# Side-chain changes in a minibinder against ribosome-binding factor A

The target is ribosome-binding factor A from Pseudomonadota: MSRRRPSEREKKGPSQRQLRVGEELRHLLAELLERGDMRDPELRDASITVTAVDVSPDLRNATAFVMPLGGQDEERLLAALRRAAPWFRARVGEKAQLRYAPEIRFQVDRTFDEADRIGQLLRRPDVARDIKDD

The starting binder is: GAAEFDPFVRKLRVISASQTATEGDVATVESLIGFLKREAVRVQRNPGVDGEVKRELVALLKQFAAKLEKLLAKVKRFYRLSQ

The predicted pose of the binder on its target:
Amino acid sequence: MSRRRPSEREKKGPSQRQLRVGEELRHLLAELLERGDMRDPELRDASITVTAVDVSPDLRNATAFVMPLGGQDEERLLAALRRAAPWFRARVGEKAQLRYAPEIRFQVDRTFDEADRIGQLLRRPDVARDIKDD
Amino acid sequence: GAAEFDPFVRKLRVISASQTATEGDVATVESLIGFLKREAVRVQRNPGVDGEVKRELVALLKQFAAKLEKLLAKVKRFYRLSQ
């Protein structure tokens, strides 16, 4: 069976292990944000959902996507999360059975902010009314 | 319109919180992508929509569809968990 240039194999995305580790990290980070003894009051008092964690193929880098409730303080929340990244890395390293604790980066998940804006615009009378021309 | 969109968003919130993806979840995301693309065309072609609103909404619909297409490809490739 001849194997030609299978660029589609190169596009297949994350492995089963990446997906499993990513989901495990998502659960751990969510638990830490809910019940962890965080020093930063901005994190302690915030309501934050962790929606996904993408891990690199070697499992050494993780990007956590977060959704802050209230949305208005995204820049401050991200700054607080980034300051606490070493703390999250240490706690993840204790609980996940990984050879190396991954570097953890945070990004805002804007999916539902985008969905809310789309809904707002779709409800406008000029958008909701299907004004035909001929 | 919004009435069709809102239920899709509610289902998407449940899917995003889930540890697994089902064939029904895949179909839901595919349907939402289709809706977003059709709405982008409908809004683009409607001369009654304010120009700035039209530009913003069409861009958002296309960007959201593209985001969901990436998510769907990832989910299809690597989720095969039993329910």
């Amino acid at each position: 069976m001849s194997r030609r240039r299978p660029s589609e194999r190169e596009k297949k995305g994350p492995s089963q292990r990446q997906l499993r580790v990513g989901e495990e990290l998502r659960h751990l980070l969510a638990e830490l944000l809910e019940r962890g003894d965080m020093r930063d009051p901005e994190l302690r008092d915030a309501s934050i959902t962790v929606t996904a964690v993408d891990v690199s193929p070697d499992l050494r880098n993780a990007t956590a996507f977060v959704m802050p409730l209230g949305g208005q303080d995204e820049e401050r929340l991200l700054a607080a999360l980034r300051r606490a990244a070493p703390w999250f890395r240490a706690r993840v390293g204790e609980k996940a059975q990984l050879r190396y604790a991954p570097e953890i980066r945070f990004q805002v998940d804007r999916t539902f902010d985008e969905a809310d804006r789309i809904g707002q615009l779709l409800r406008r009378p000029d958008v909701a009314r299907d004004i035909k021309d001929d | 319109g919004a009435a069709e969109f809102d239920p899709f968003v509610r289902k998407l919130r449940v899917i995003s919180a889930s540890q697994t993806a089902t064939e029904g979840d895949v179909a839901t995301v595919e349907s939402l992508i289709g809706f977003l693309k059709r709405e982008a065309v409908r809004v683009q072609r409607n001369p009654g929509v304010d120009g700035e609103v039209k530009r913003e909404l069409v861009a958002l619909l296309k960007q959201f569809a593209a985001k969901l297409e990436k998510l769907l490809a990832k989910v299809k490739r690597f989720y095969r968990l039993s329910q």

Every structure and every effect on binding described here is a computed prediction, not a measurement.

1. The first trial makes the change S16M in binder helix 1, where serine rests against target F112. Grafting it onto the starting design improves the predicted grip on the target. Methionine keeps F112 and also reaches target T51 and T111, so its longer, nonpolar side chain probably fills space that serine leaves empty. Elsewhere, the backbone of binder S18 gains a hydrogen bond to target R26, while binder K74 loses its salt bridge to target D54. This variant becomes the baseline.

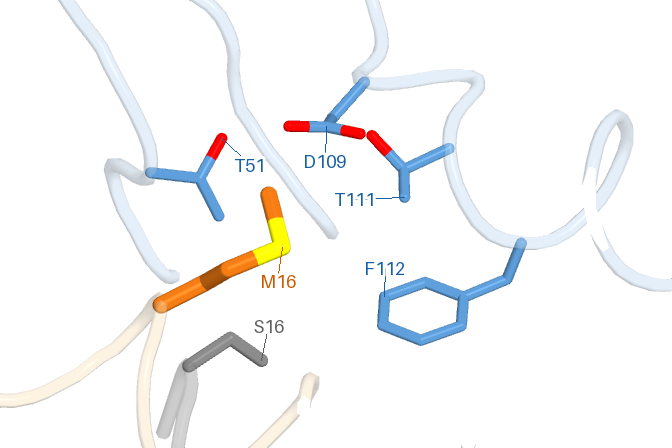
S16M near target T51, D109, T111 and F112, with the old binder overlaid on the new pose, the old side chain gray, the new one orange and target residues blue. Dashes in these pictures mark polar contacts in a single prediction; the discussion ignores those that don't recur across predictions.

2. This trial combines V49P, at a loop valine touching target V127, with F64D, at a helix 3 phenylalanine lying against target T111, E114, A115 and I118. Predicted engagement of the target falls sharply. The binder adopts a different pose, with P49 grazing target S47 and D64 meeting target L122 and R123. A charged group is probably a poor substitute for a well-packed ring, but the proline could also contribute. Neither change is kept.

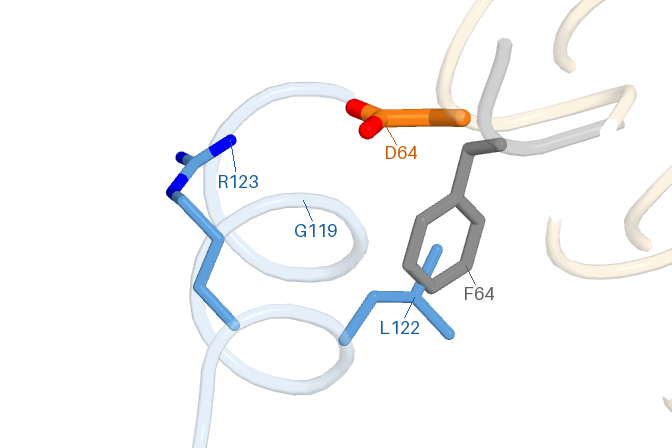
F64D with target G119, L122 and R123, the old binder overlaid on the new pose.

3. R80E reverses the charge of a helix 3 residue that has no consistent target contact in the baseline. Introduce it and the result is a decline in predicted binding. Glutamate finds no steady partner either, although binder K74 shifts from target E23 to D54 and binder F78 leaves target R20. These indirect shifts do not clearly explain the decline. R80 stays.

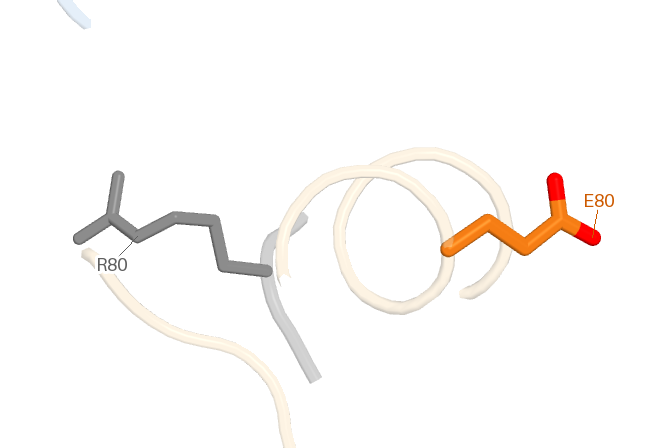
R80E, with the old binder overlaid on the new pose and no target residue near enough to draw.

4. Q19L changes a binder loop glutamine that hydrogen-bonds to target H27, and R77V changes a helix 3 arginine that hydrogen-bonds to target Q16. Together they make predicted binding stronger. Binder L19 lies against target H27 and A30 and bonds to H27 through its backbone, while V77 meets the target's own L19. Binder K74 also regains its salt bridge to target D54. Added nonpolar packing is a plausible cause, though neither change can be credited alone. Both enter the baseline.

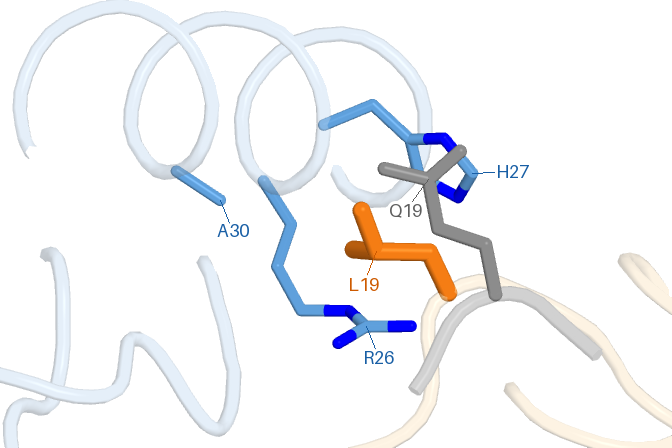
Q19L beside target R26, H27 and A30.

5. M16N replaces the binder methionine nestled among target T51, T111 and F112. If it is made, binding will probably be severely compromised. Asparagine only brushes target T51, M67 and F112, and binder S18 and L19 lose their backbone hydrogen bonds to target R26 and H27. Taken with the serine of trial 1, this suggests that short polar side chains cannot fill the site or support the neighboring loop. The baseline keeps M16.

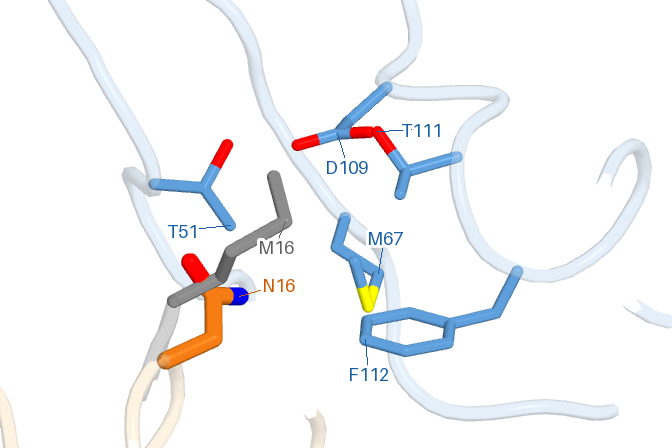
M16N among target T51, M67, D109, T111 and F112.

6. L57Q alters a helix 3 leucine that contacts target I118, L121 and V127. Modeling suggests that the binder loses a great deal of affinity. Glutamine retains only L121, and although binder helix 2 picks up contacts with target I118 and L122, the loop's hydrogen bonds to target R26 and H27 disappear. The likely problem is a polar amide in a hydrophobic patch, where it gives up water without finding new partners. L57 is retained.

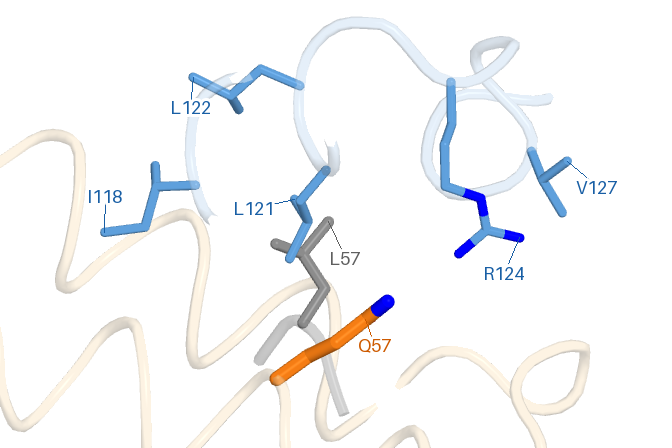
L57Q with target I118, L121, L122, R124 and V127.

7. F78R replaces a phenylalanine near the end of helix 3 that leans on target E23 and H27. Adding it to the baseline tightens the predicted grip. Arginine forms a salt bridge with target E23 and a hydrogen bond to the backbone of target T51, and the backbone of binder L19 gains a bond to target R26. These polar interactions appear to outweigh the cost of placing arginine near the positively charged R26. F78R is carried forward.

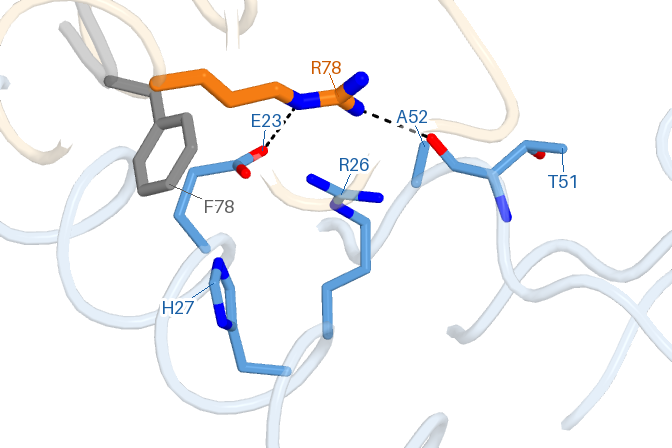
F78R near target E23, R26, H27, T51 and A52.

8. R80H changes a binder arginine that, in the present baseline, hydrogen-bonds to target Q16. Predicted engagement persists at about the same level. Histidine makes no lasting contact, so that bond seems to matter little. Read alongside trial 3, this hints that adding negative charge here costs more than losing arginine, although the two baselines differ. The change is not adopted.

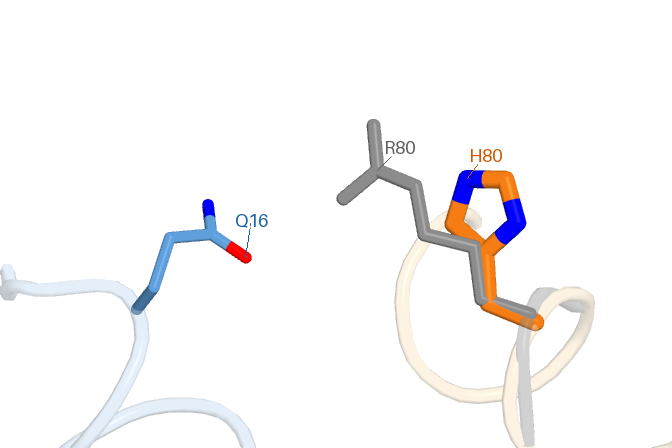
R80H beside target Q16.

9. D6Y replaces the helix 1 aspartate that forms a salt bridge with target R123. Introduce it and there is no real shift in predicted binding. Tyrosine lies against target G119 and R123 and hydrogen-bonds to the G119 backbone. Either these contacts offset the lost bridge, or the bridge contributes little. D6 remains.

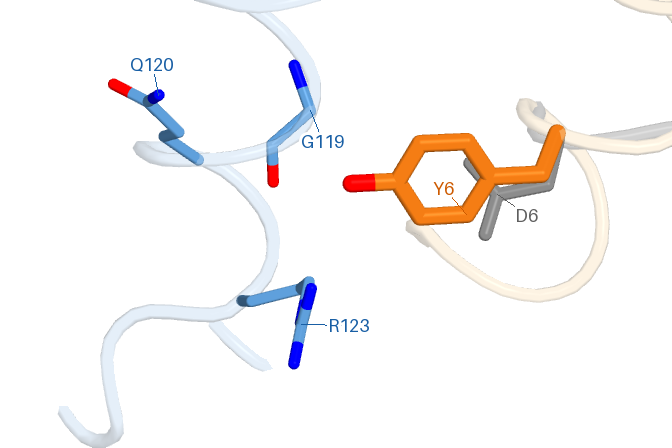
D6Y with target G119, Q120 and R123.

10. D6W puts a larger ring in place of the same aspartate, the partner of target R123. It makes predicted binding essentially no different. Tryptophan settles against target D116 and G119, and binder N46 gains contact with target I131. The position probably has room for bulk without needing it. The baseline is unchanged.

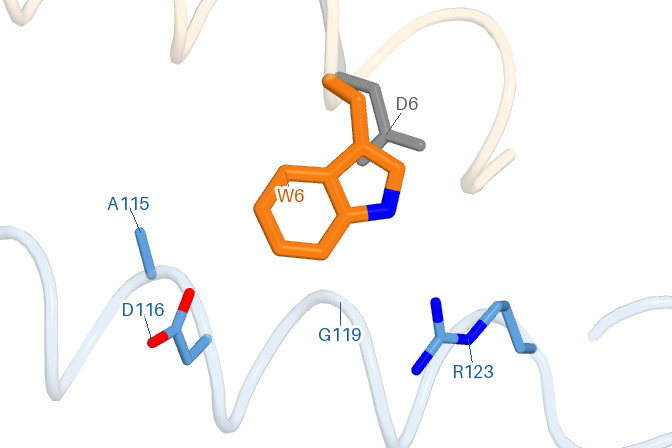
D6W with target A115, D116, G119 and R123.

11. This trial pairs F5M with R78W. Binder F5 contacts target A115, I118, G119 and L122, while R78 meets target E23, R26 and the T51 backbone. With both changes made, binding is expected to be much weaker. Methionine reaches only A115 and I118, tryptophan touches E23 with no salt bridge, and binder D6 loses its bridge to target R123. Thinner packing and lost polar bonds are both plausible causes, and the trial cannot separate them. Both changes are dropped.

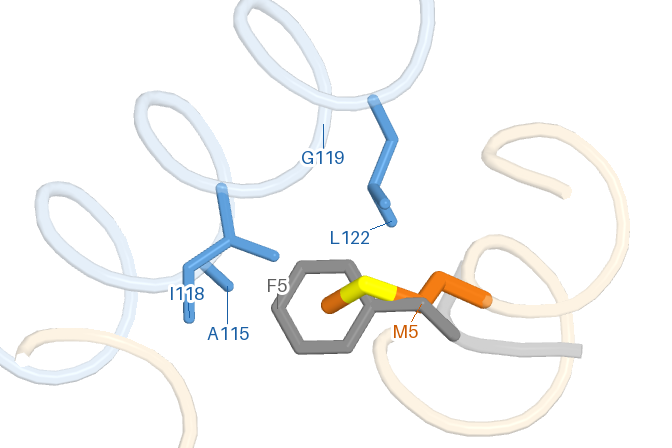
F5M against target A115, I118, G119 and L122.

12. E39F changes a helix 2 glutamate that skims target L122, and L60M changes a helix 3 leucine resting on target R117 and I118. In the model, the binder roughly retains its affinity. F39 contacts target L122 and I131, and M60 keeps leucine's partners. However, binder R42 loses its hydrogen bond to the target V127 backbone and binder L57 loses target I118, so gains and losses may cancel. The pair is not kept.

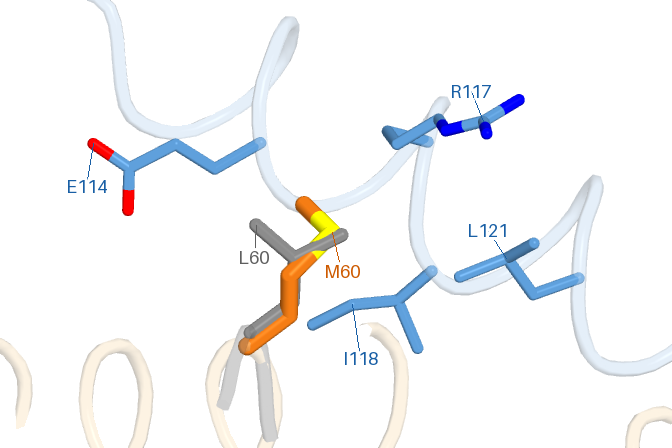
L60M near target E114, R117, I118 and L121.

13. E56W replaces a helix 3 glutamate that forms a salt bridge with target R117 and touches target L121. Grafting it onto the baseline leaves the predicted grip about the same. Tryptophan has no stable contact, binder L57 and L61 slip off target I118, and binder L60 leaves target R117. The contacts do not explain why these losses cost so little. E56 stays.

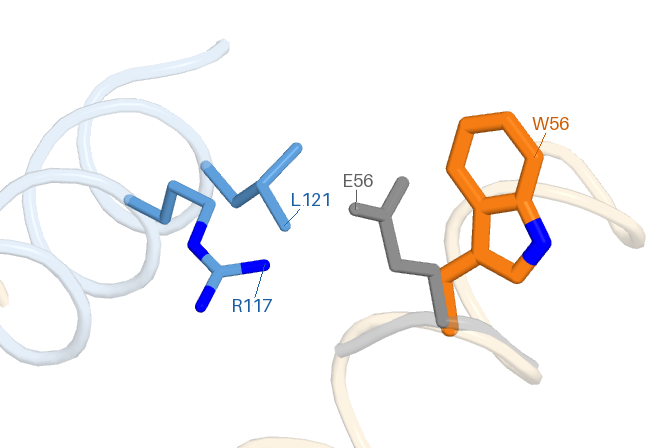
E56W with target R117 and L121.

14. F8Y adds a hydroxyl to a helix 1 ring that has no regular contact with the target. Computed engagement holds roughly steady. Tyrosine also stays clear of the target, which probably explains the tolerance. The baseline keeps F8.

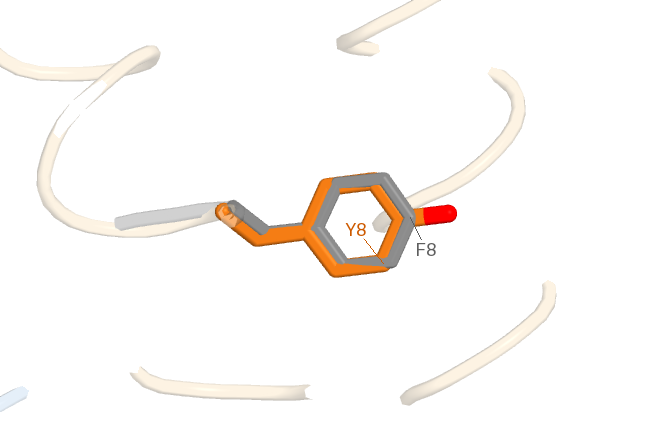
F8Y, with no target residue close enough to show.

15. A73S changes a helix 3 alanine that touches target L19. Introduce it and predicted binding hardly moves. Serine preserves that contact, probably because it is nearly as small. Binder N46 and P47 also reach target I131, with no evident benefit. A73 is retained.

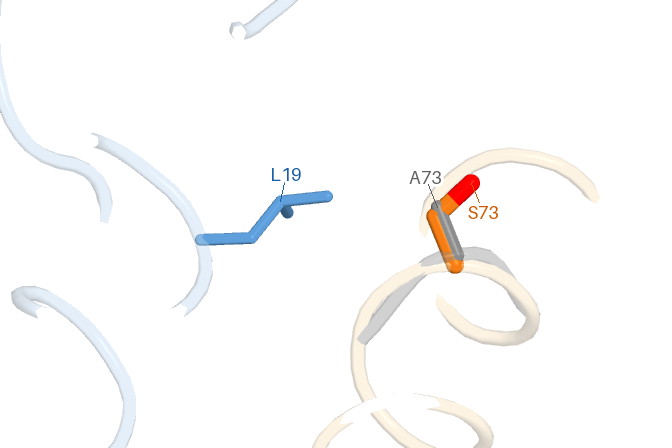
A73S beside target L19.

16. F5Y modifies the binder ring lying across target A115, I118, G119 and L122. It makes no appreciable difference to predicted binding. Tyrosine keeps these partners and adds a hydrogen bond to the A115 backbone, suggesting that the ring does the work and the hydroxyl adds little. F5 remains.

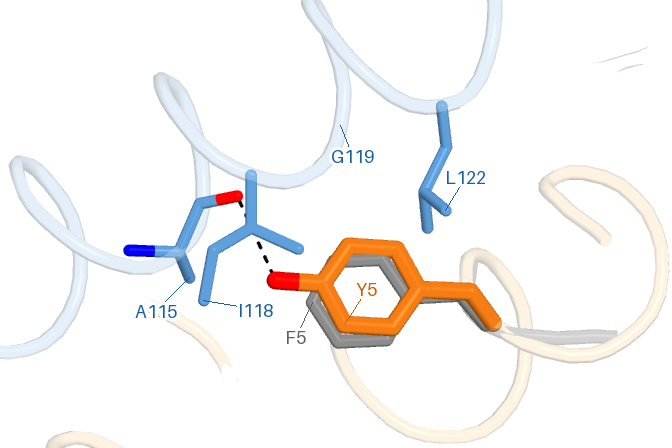
F5Y against target A115, I118, G119 and L122.

17. D6E lengthens the acidic binder side chain paired with target R123. If it is made, binding is expected to be about the same. Glutamate forms the same salt bridge, and binder N46 gains contact with target I131. As with the aromatic variants, position 6 appears permissive. The baseline stands.

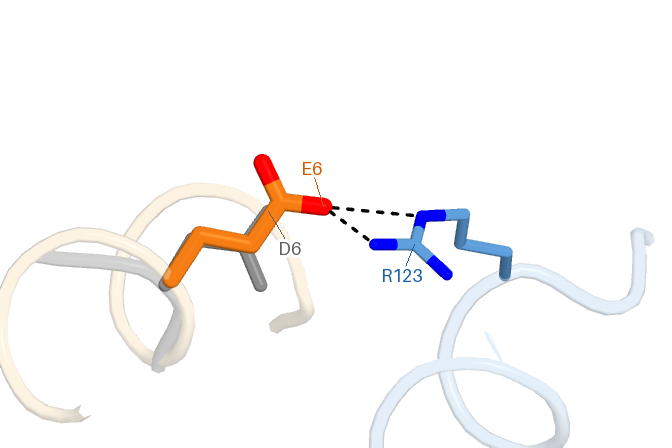
D6E beside target R123.

The best design in the series carries S16M, Q19L, R77V and F78R, and is predicted to bind far better than the start, with a confidently modeled interface. Its sequence is: GAAEFDPFVRKLRVIMASLTATEGDVATVESLIGFLKREAVRVQRNPGVDGEVKRELVALLKQFAAKLEKLLAKVKVRYRLSQ

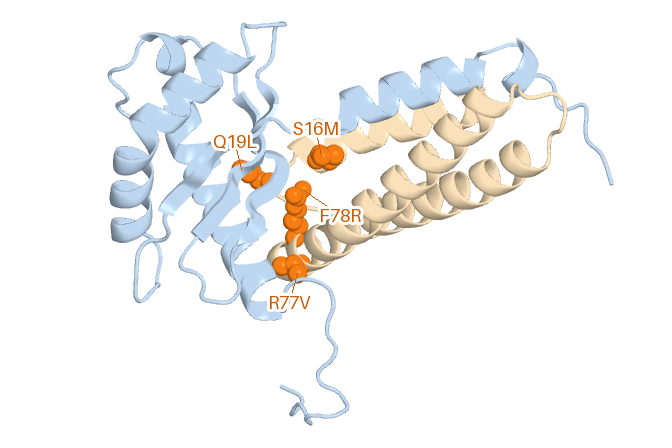
The final complex, with the target pale blue, the binder pale orange and side chains that differ from the start as orange spheres.

The predictions favor a binder that covers the target's surface from T111 to V127 with hydrophobic side chains. The clearest cases are a long nonpolar residue at binder position 16, reaching target T51, T111 and F112, and leucine at 57, against target I118, L121 and V127. Aromatic rings at binder positions 5 and 64 also appear to carry the interface, although each is removed only alongside another change.

Along the target helix from Q16 to A30, the predictions favor arginine at binder position 78, bonded to target E23 and the T51 backbone, together with binder L19 and V77, which are tested only as a pair. Binder positions 6, 8, 56 and 73 tolerate the changes tried, as do 39 and 60 together, without predicted gain. The predictions argue against short polar residues at 16, glutamine at 57, glutamate at 80, and the combinations V49P with F64D and F5M with R78W.